# Reading a minibinder interface on ribosomal protein bL21

An arginine on a β-strand, facing a glutamate of the binder, marks this site on the large ribosomal subunit protein bL21 from a Chloroflexota bacterium. The binder is an 80-residue helical miniprotein.

Target sequence: MYAIIRSGGKQYRVREGDRINVDQIDLPAGSDVILDEVLIIEEDAQTKVGTPLVNGASVSATIEAHIRDKKVTYFHYKSKTRQKRMRGHRQHLTSLQINTITTG

Starting binder: GSPESLEELKEAAKLIEDKKEKRRIYVAFAKAMIEYAKKTGDKEFLRKAKEYRIEEFKVYDEDIEEFQKLLKAMNEVLNQ

A model of the two together, with the target as the first chain:
Amino acid sequence: MYAIIRSGGKQYRVREGDRINVDQIDLPAGSDVILDEVLIIEEDAQTKVGTPLVNGASVSATIEAHIRDKKVTYFHYKSKTRQKRMRGHRQHLTSLQINTITTG
Amino acid sequence: GSPESLEELKEAAKLIEDKKEKRRIYVAFAKAMIEYAKKTGDKEFLRKAKEYRIEEFKVYDEDIEEFQKLLKAMNEVLNQ
Repeated sequence: MYAIIRSGGKQYRVREGDRINVDQIDLPAGSDVILDEVLIIEEDAQTKVGTPLVNGASVSATIEAHIRDKKVTYFHYKSKTRQKRMRGHRQHLTSLQINTITTG
Repeated sequence: GSPESLEELKEAAKLIEDKKEKRRIYVAFAKAMIEYAKKTGDKEFLRKAKEYRIEEFKVYDEDIEEFQKLLKAMNEVLNQ
């Protein structure tokens, strides 16, 4: 069983027990959250598809940490002056532990 | 939200590699869009869903008998 959820304008495929990194959620680490923007649920070859959301579906998760965007460095000469490229919009991420997927 | 649902589904399909899963998702979505078109009279979303079935979801006409029934139902609604 898995779900496809939307969080922060992005989509994620999740299963119970997964750990995923999503765009930042403004709640403290240790918080439990309910992700109610569920687009698809696939369970035992039965599929529910939302238009756009699956009614009654949700994903329970726990915020484990808030982390910085991954370092994807490319051509950098170990120069700190490259940091002046602020238009790159560094993303802060939230690590979620997926607990339970509730089907509608 | 009907046009939004199509774009969300197209994006979601990219997260799914298995063709059987993609096909089940498309069938479920198309059934929902048939019902939406029947209730509202708005056929645009169903027409777009039918248009994208091959490129986005790899659902071909010869795949299954169930899919043939789905296509017939879609066309009946679109041709009203």

All structures and effects on binding here are computed from a model of the interface, and none is measured. Each trial mutates the binder and is compared with the current lead, initially the starting design.

## Helices 1 and 2 against the target's strands and loops

Q: Binder Ser5 rests on target Thr51 and Pro52, while Glu8 forms a salt bridge with target Arg6 and hydrogen bonds with Gln11. Should Ser5Phe/Glu8Ser bind worse than the current lead?

A: No, it is predicted to bind about the same and is set aside. Phe5 adds contact with target Gly50, and Ser8 hydrogen-bonds to Arg6 and touches Leu39. These may offset the lost salt bridge and Gln11 bonds.

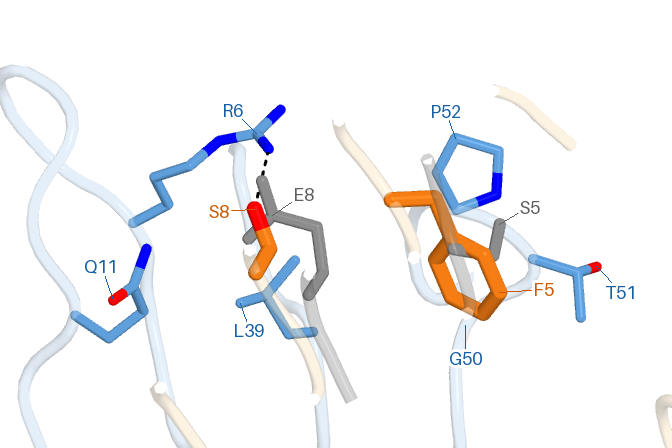
Ser5Phe/Glu8Ser near target Arg6, Gln11, Leu39 and Gly50 to Pro52, with old side chains gray, new ones orange and target residues blue. Throughout, dashed lines are the polar contacts of just the one model drawn; the discussion ignores those that don't recur across predictions.

Q: Ser5 lies against target Thr51 and Pro52, and Ala32 grazes Thr51. Is Ser5Ala/Ala32Asn likely to reinforce the interaction?

A: Yes, it is likely reinforced, and this becomes the current lead. Ala5 keeps the serine's contacts. Asn32 rests on target Thr51 and hydrogen-bonds to the backbone of Val49. Satisfying an exposed backbone group could explain the gain, though neither mutation is tested alone.

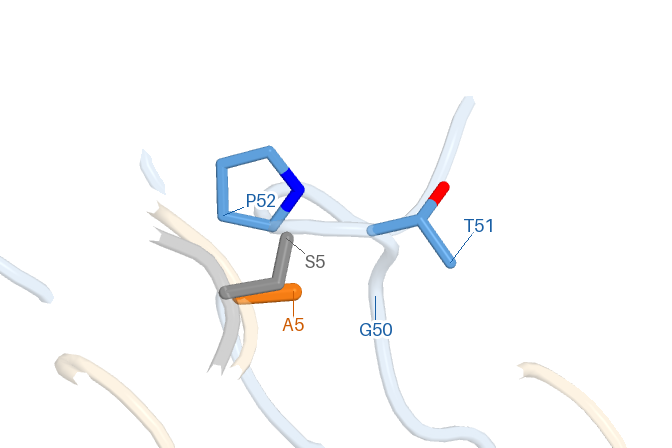
Ser5Ala beside target Gly50, Thr51 and Pro52.

Q: Ala5 touches target Thr51 and Pro52, and Arg24 pairs with target Glu42 and leans on Ala45. Is Ala5Trp/Arg24Leu expected to hurt or help binding?

A: Neither, in the model, so the lead stands. Trp5 adds packing and a backbone hydrogen bond at target Gly50, while Leu24 gives up the salt bridge and only brushes Ala45 and Thr47. Gain and loss may cancel.

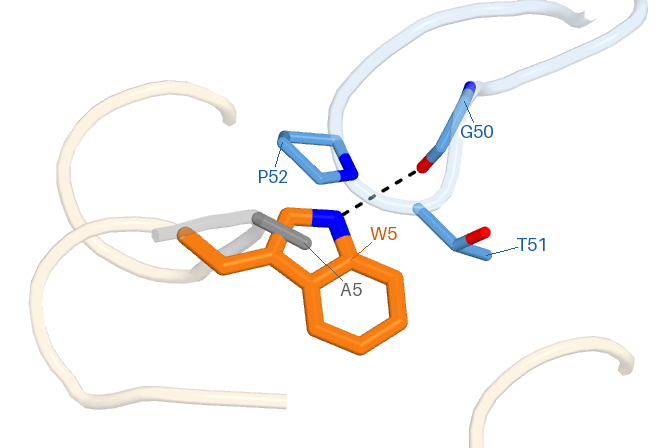
Ala5Trp beside target Gly50, Thr51 and Pro52.

Q: Glu4 grazes target Pro52, and Arg24 has its salt bridge to target Glu42. Is Glu4Val/Arg24Tyr predicted to be affinity-enhancing, affinity-reducing or neutral?

A: Strongly affinity-reducing by prediction, and it is dropped. The model finds no reliable binding arrangement. Since Leu24 is tolerated alongside Trp5, the missing salt bridge may not be the whole cause.

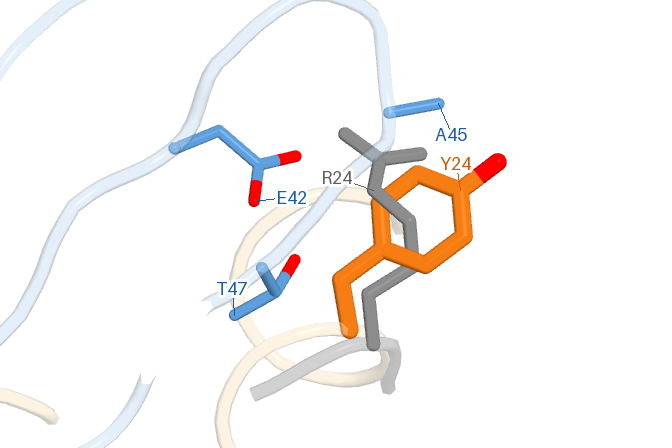
Arg24Tyr laid onto the earlier design's pose, near target Glu42, Ala45 and Thr47.

Q: Tyr26, in helix 2, has no consistent target contact. Should Tyr26Phe bind worse than the current lead?

A: No, predicted binding is about the same, and the lead stays. Phe26 is also out of contact, so the hydroxyl seems dispensable. A salt bridge appears between binder Glu4 and target Arg6 without evident benefit.

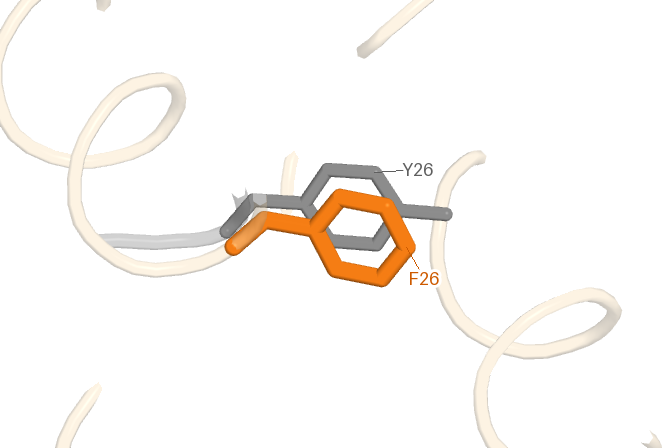
Tyr26Phe, with no target residue close enough to draw.

Q: Glu8 contacts target Arg6, Gln11 and Leu39, and Arg24 pairs with target Glu42. Is Glu8Trp/Arg24Asp likely to reinforce the interaction?

A: No, it is likely undermined and is not kept. Trp8 lies on target Arg6, Leu39 and Pro52 without the glutamate's polar bonds, and Asp24 puts a negative charge beside Glu42. Binder Leu15 also loses its backbone bond to target Arg13. Repulsion and lost polar pairing plausibly both contribute.

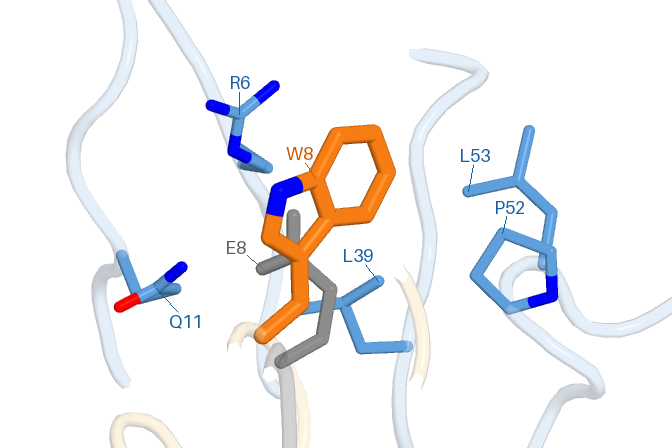
Glu8Trp among target Arg6, Gln11, Leu39, Pro52 and Leu53.

Q: Ala28 sits on target Thr47 and Val49, and Phe29 on that same valine. Is Ala28Val/Phe29Glu expected to hurt or help?

A: It hurts badly in the model, which cannot place the binder with confidence, and it is discarded. Valine may crowd a tight spot, and glutamate would bring a charge to a nonpolar patch. Their effects cannot be separated here.

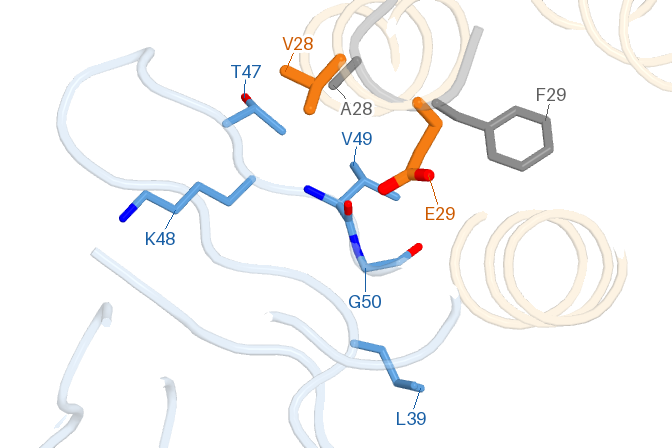
Ala28Val/Phe29Glu laid onto the earlier design's pose, near target Leu39 and Thr47 to Gly50.

## Around the hydrophobic patch and the polar edge

Q: Ala13, in helix 1, makes no lasting target contact. Is Ala13Leu predicted to be affinity-enhancing, affinity-reducing or neutral?

A: Affinity-enhancing by prediction, and it becomes the current lead. Leu13 has no steady target contact either, so the interface offers no explanation. Better packing within the binder is one possibility.

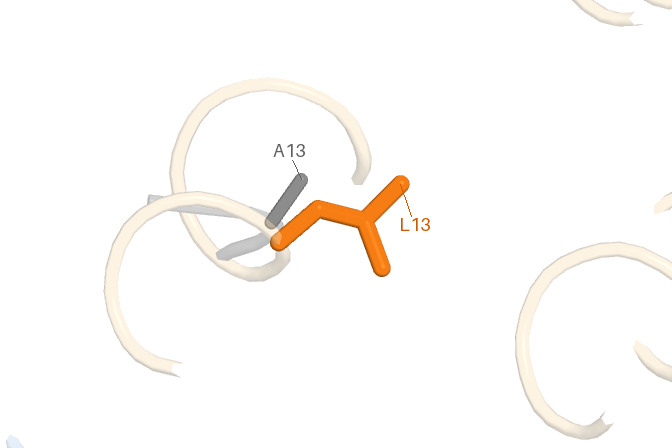
Ala13Leu, with no target residue within drawing range.

Q: Phe29 presses against target Val49. Should Phe29Leu bind worse than the current lead?

A: Yes, it is predicted to bind far worse and is rejected. Leu29 scarcely reaches the valine, and binder Met33 loses target Thr51. Binder Leu9 gains contacts with target Leu39, Ile40 and Val49, to no avail. This single mutation suggests that position 29 needs the ring's size or shape as well as its hydrophobicity.

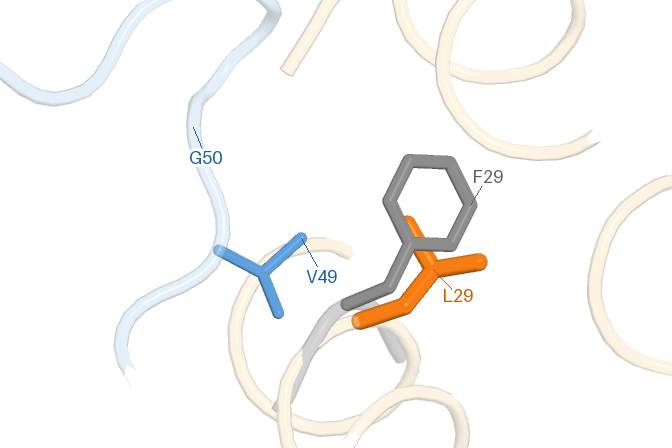
Phe29Leu beside target Val49 and Gly50.

Q: Glu8 bonds with target Arg6 and Gln11 and touches Leu39 and Pro52, while Lys19 has no steady target partner. Is Glu8Thr/Lys19Arg likely to reinforce the interaction?

A: No, it is likely left as is, and so is the lead. Thr8 keeps a backbone hydrogen bond with target Gln11 and contacts with Leu39 and Pro52, and Arg19 stays out of contact. As with serine, a small hydroxyl residue seems workable at position 8.

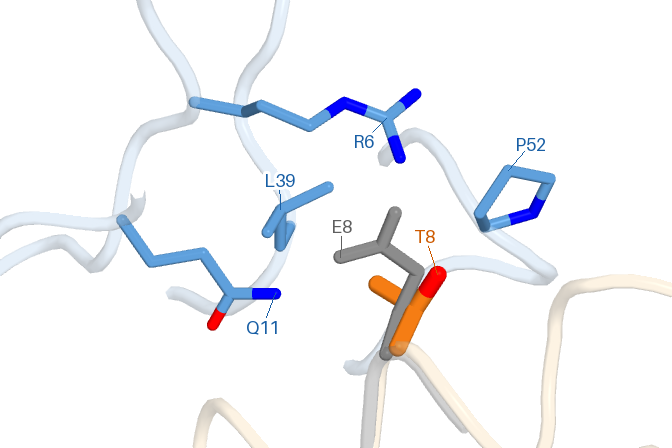
Glu8Thr near target Arg6, Gln11, Leu39 and Pro52.

Q: Glu8 engages target Arg6 and Gln11, and Ile16, in the loop after helix 1, rests on target Ile4. Is Glu8Leu/Ile16Ala expected to hurt or help?

A: It is predicted to hurt severely and is dropped. No dependable complex emerges. Leucine cannot make side-chain hydrogen bonds, and alanine would cover less of target Ile4, so either mutation could be responsible.

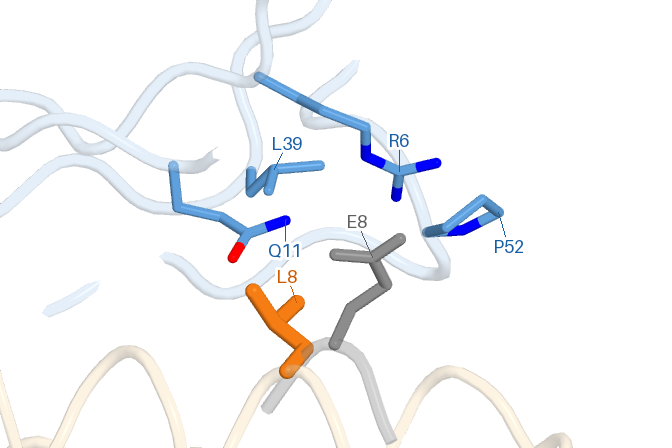
Glu8Leu near target Arg6, Gln11, Leu39 and Pro52.

Q: Glu8 pairs with target Arg6 and Gln11, while Asn32 bonds to the target's Val49 backbone and touches Thr51. Is Glu8Thr/Asn32Pro predicted to be affinity-enhancing, affinity-reducing or neutral?

A: Affinity-reducing in the model, so it is not kept. Thr8 retains only packing on target Leu39 and Pro52, and Pro32 loses contact. Thr8 is tolerated alongside Arg19, making proline the likelier cause: it removes the hydrogen bond and tends to distort helices.

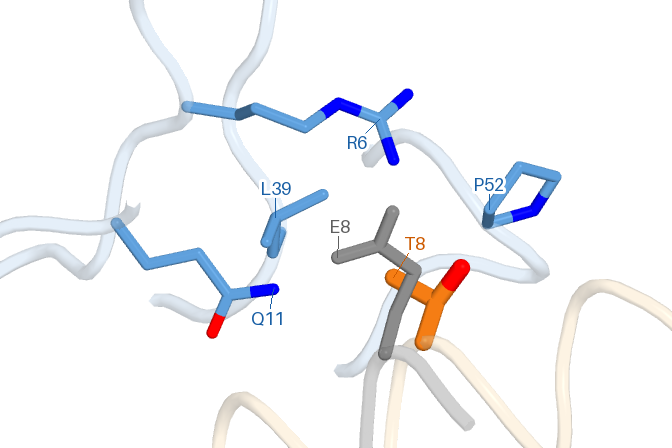
Glu8Thr with target Arg6, Gln11, Leu39 and Pro52 around it.

Q: Ile25 nestles against target Ile40, Thr47 and Val49. Should Ile25Gln bind worse than the current lead?

A: Yes, far worse by prediction, and the lead stands. The binder has no trustworthy placement. A polar amide probably fits poorly on this largely nonpolar surface, where it would shed water and find few hydrogen-bond partners.

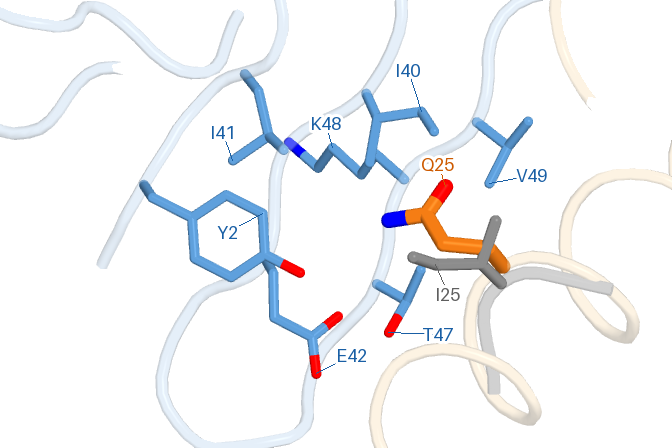
Ile25Gln laid onto the earlier design's pose, near target Tyr2, Ile40, Glu42, Thr47 and Val49.

Q: Glu8 and Arg24 form salt bridges with target Arg6 and Glu42, respectively. Is Glu8Asp/Arg24Ile likely to reinforce the interaction?

A: No, it is likely undermined by a wide margin and is discarded. The model settles on no confident arrangement. The shorter aspartate may miss the glutamate's partners, and isoleucine is uncharged. Both residues also suit helices less well than the originals.

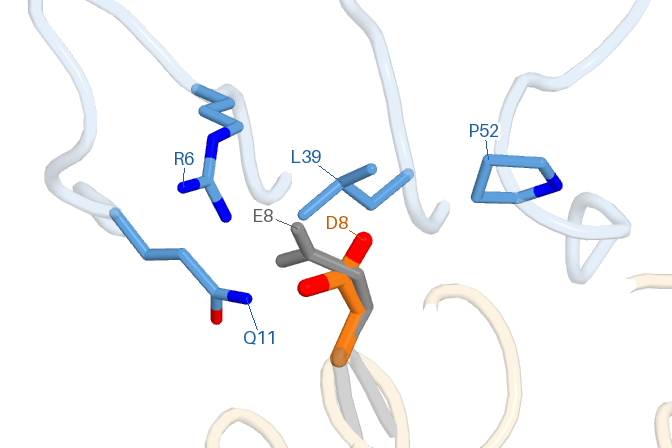
Glu8Asp laid onto the earlier design's pose, near target Arg6, Gln11, Leu39 and Pro52.

## The binder's framework and the rim of the site

Q: Neither Lys19, in helix 2, nor Lys50, in helix 3, holds a target contact. Is Lys19Arg/Lys50Tyr expected to hurt or help?

A: It helps in the model and becomes the current lead. Both new residues remain out of contact. Binder Glu4 and Glu21 gain packing on target Pro52 and Tyr2, although Glu21 also nears the like-charged Glu42 and Ile25 loses target Val49. These mixed shifts do not clearly explain the gain.

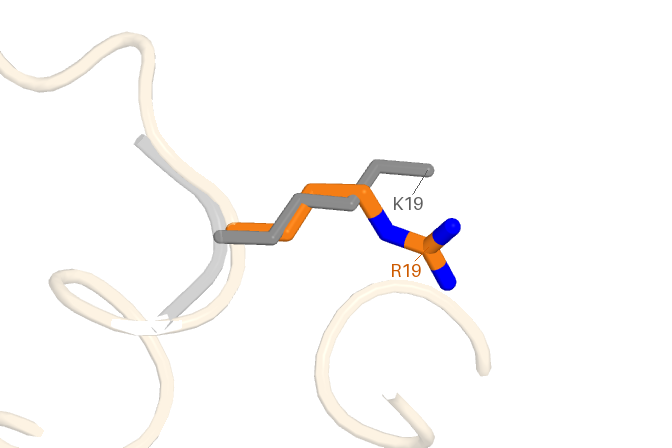
Lys19Arg, with no target residue near enough to show.

Q: Glu4 rests on target Pro52, and Asn32 bonds to the target's Val49 backbone and touches Thr51. Is Glu4Trp/Asn32Phe predicted to be affinity-enhancing, affinity-reducing or neutral?

A: Sharply affinity-reducing by prediction, and it is rejected. Trp4 spreads over target Leu39, Ile40, Val49, Gly50 and Pro52, bonding to the Gly50 backbone. Phe32 keeps Thr51 but loses the hydrogen bond, and binder Ala5 lifts off the target. The indole may pry helix 1 out of position, though either mutation could contribute.

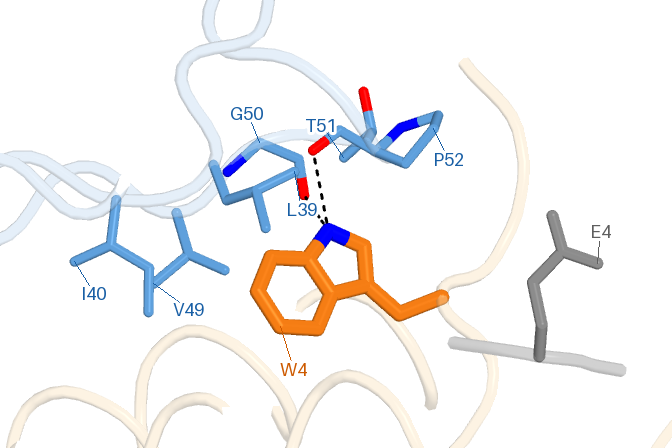
Glu4Trp near target Leu39, Ile40 and Val49 to Pro52, with the old binder laid onto the new pose.

Q: Binder Lys39, in helix 2, and Ala49, in helix 3, have no steady target contacts. Should Lys39Arg/Ala49Val bind worse than the current lead?

A: Yes, it is expected to bind much worse and is dropped. Neither new residue engages the target, yet binder Glu4 and Glu8 lose target Pro52, and Glu21 loses packing on Tyr2. The cause is unclear, but the branched valine might disturb the helical bundle.

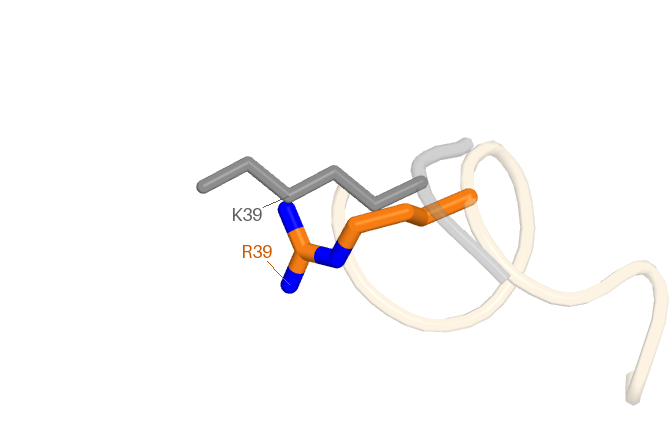
Lys39Arg, with no target residue close enough to draw.

Q: Phe67, in helix 4, has no regular contact with the target. Is Phe67Leu likely to reinforce the interaction?

A: No, it is likely undermined severely, and the lead stays. No credible complex is found. Target contacts cannot account for this, so the ring may support the binder's own core.

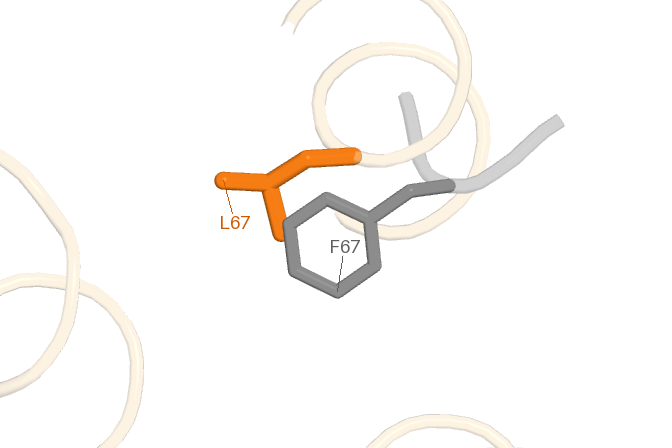
Phe67Leu, with no target residue within drawing range.

Q: Leu9 just grazes target Val49, and Val59, in a binder loop, has no steady target contact. Is Leu9Phe/Val59Asn expected to hurt or help?

A: It hurts in the model and is not kept. Phe9 sits more fully on target Val49 and Asn59 stays out of contact, while binder Glu4 and Glu21 lose packing on target Pro52 and Tyr2. The ring may nudge the helices, or the polar asparagine may unsettle the loop.

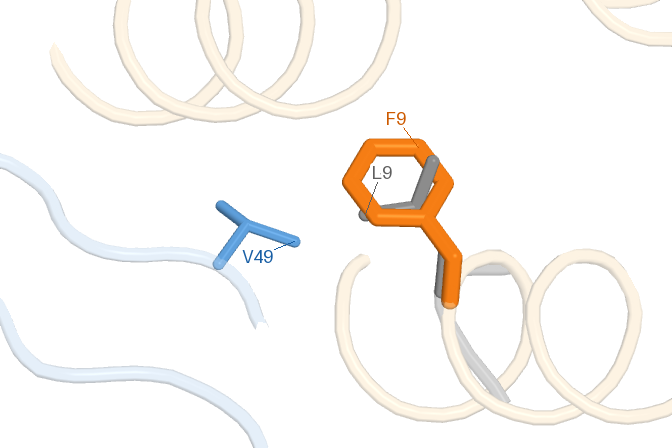
Leu9Phe beside target Val49.

## What this target asks of a binder

The best design carries Ser5Ala/Ala13Leu/Lys19Arg/Ala32Asn/Lys50Tyr. It is predicted to bind far better than the starting design, with a confidently modelled interface.

Final binder: GSPEALEELKEALKLIEDRKEKRRIYVAFAKNMIEYAKKTGDKEFLRKAYEYRIEEFKVYDEDIEEFQKLLKAMNEVLNQ

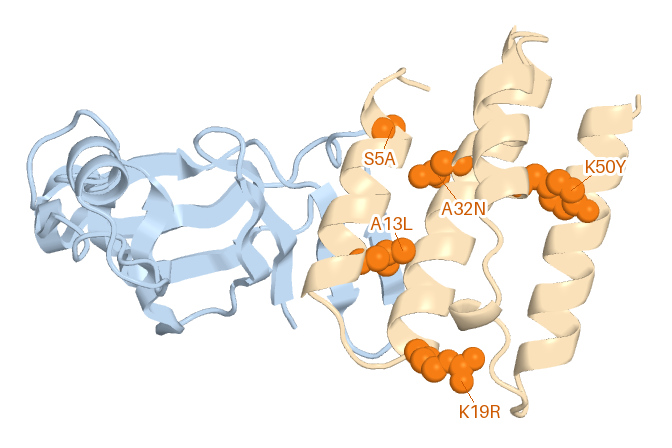
The whole final complex, with the target pale blue, the binder pale orange and side chains that differ from the start as orange spheres.

The predictions favor close nonpolar packing on target Ile40, Thr47, Val49 and Thr51. Binder Ile25 and Phe29 have the clearest support, with small Ala28 and Met33 alongside. Asn32, which bonds to the target backbone, is worth keeping. Nearby, binder Ala12, Leu15 and Ile16 cover target Ile4, with backbone hydrogen bonds reaching Gln11 and Arg13, and binder Glu21 bonds to target Tyr2.

At the edges, the predictions favor retaining Glu8 opposite target Arg6 and Gln11, and Arg24 opposite Glu42. There is some latitude: serine or threonine at 8, leucine at 24 and aromatic rings at 5 all appear in neutral pairs.

The model disfavors a polar residue at 25, leucine at 29 and, on evidence from paired mutations, an acid at 24, proline at 32 and added bulk at 4. Away from the interface, it favors keeping Leu13, Phe67 and the Arg19/Tyr50 pair, since residues that do not touch the target can still change predicted binding.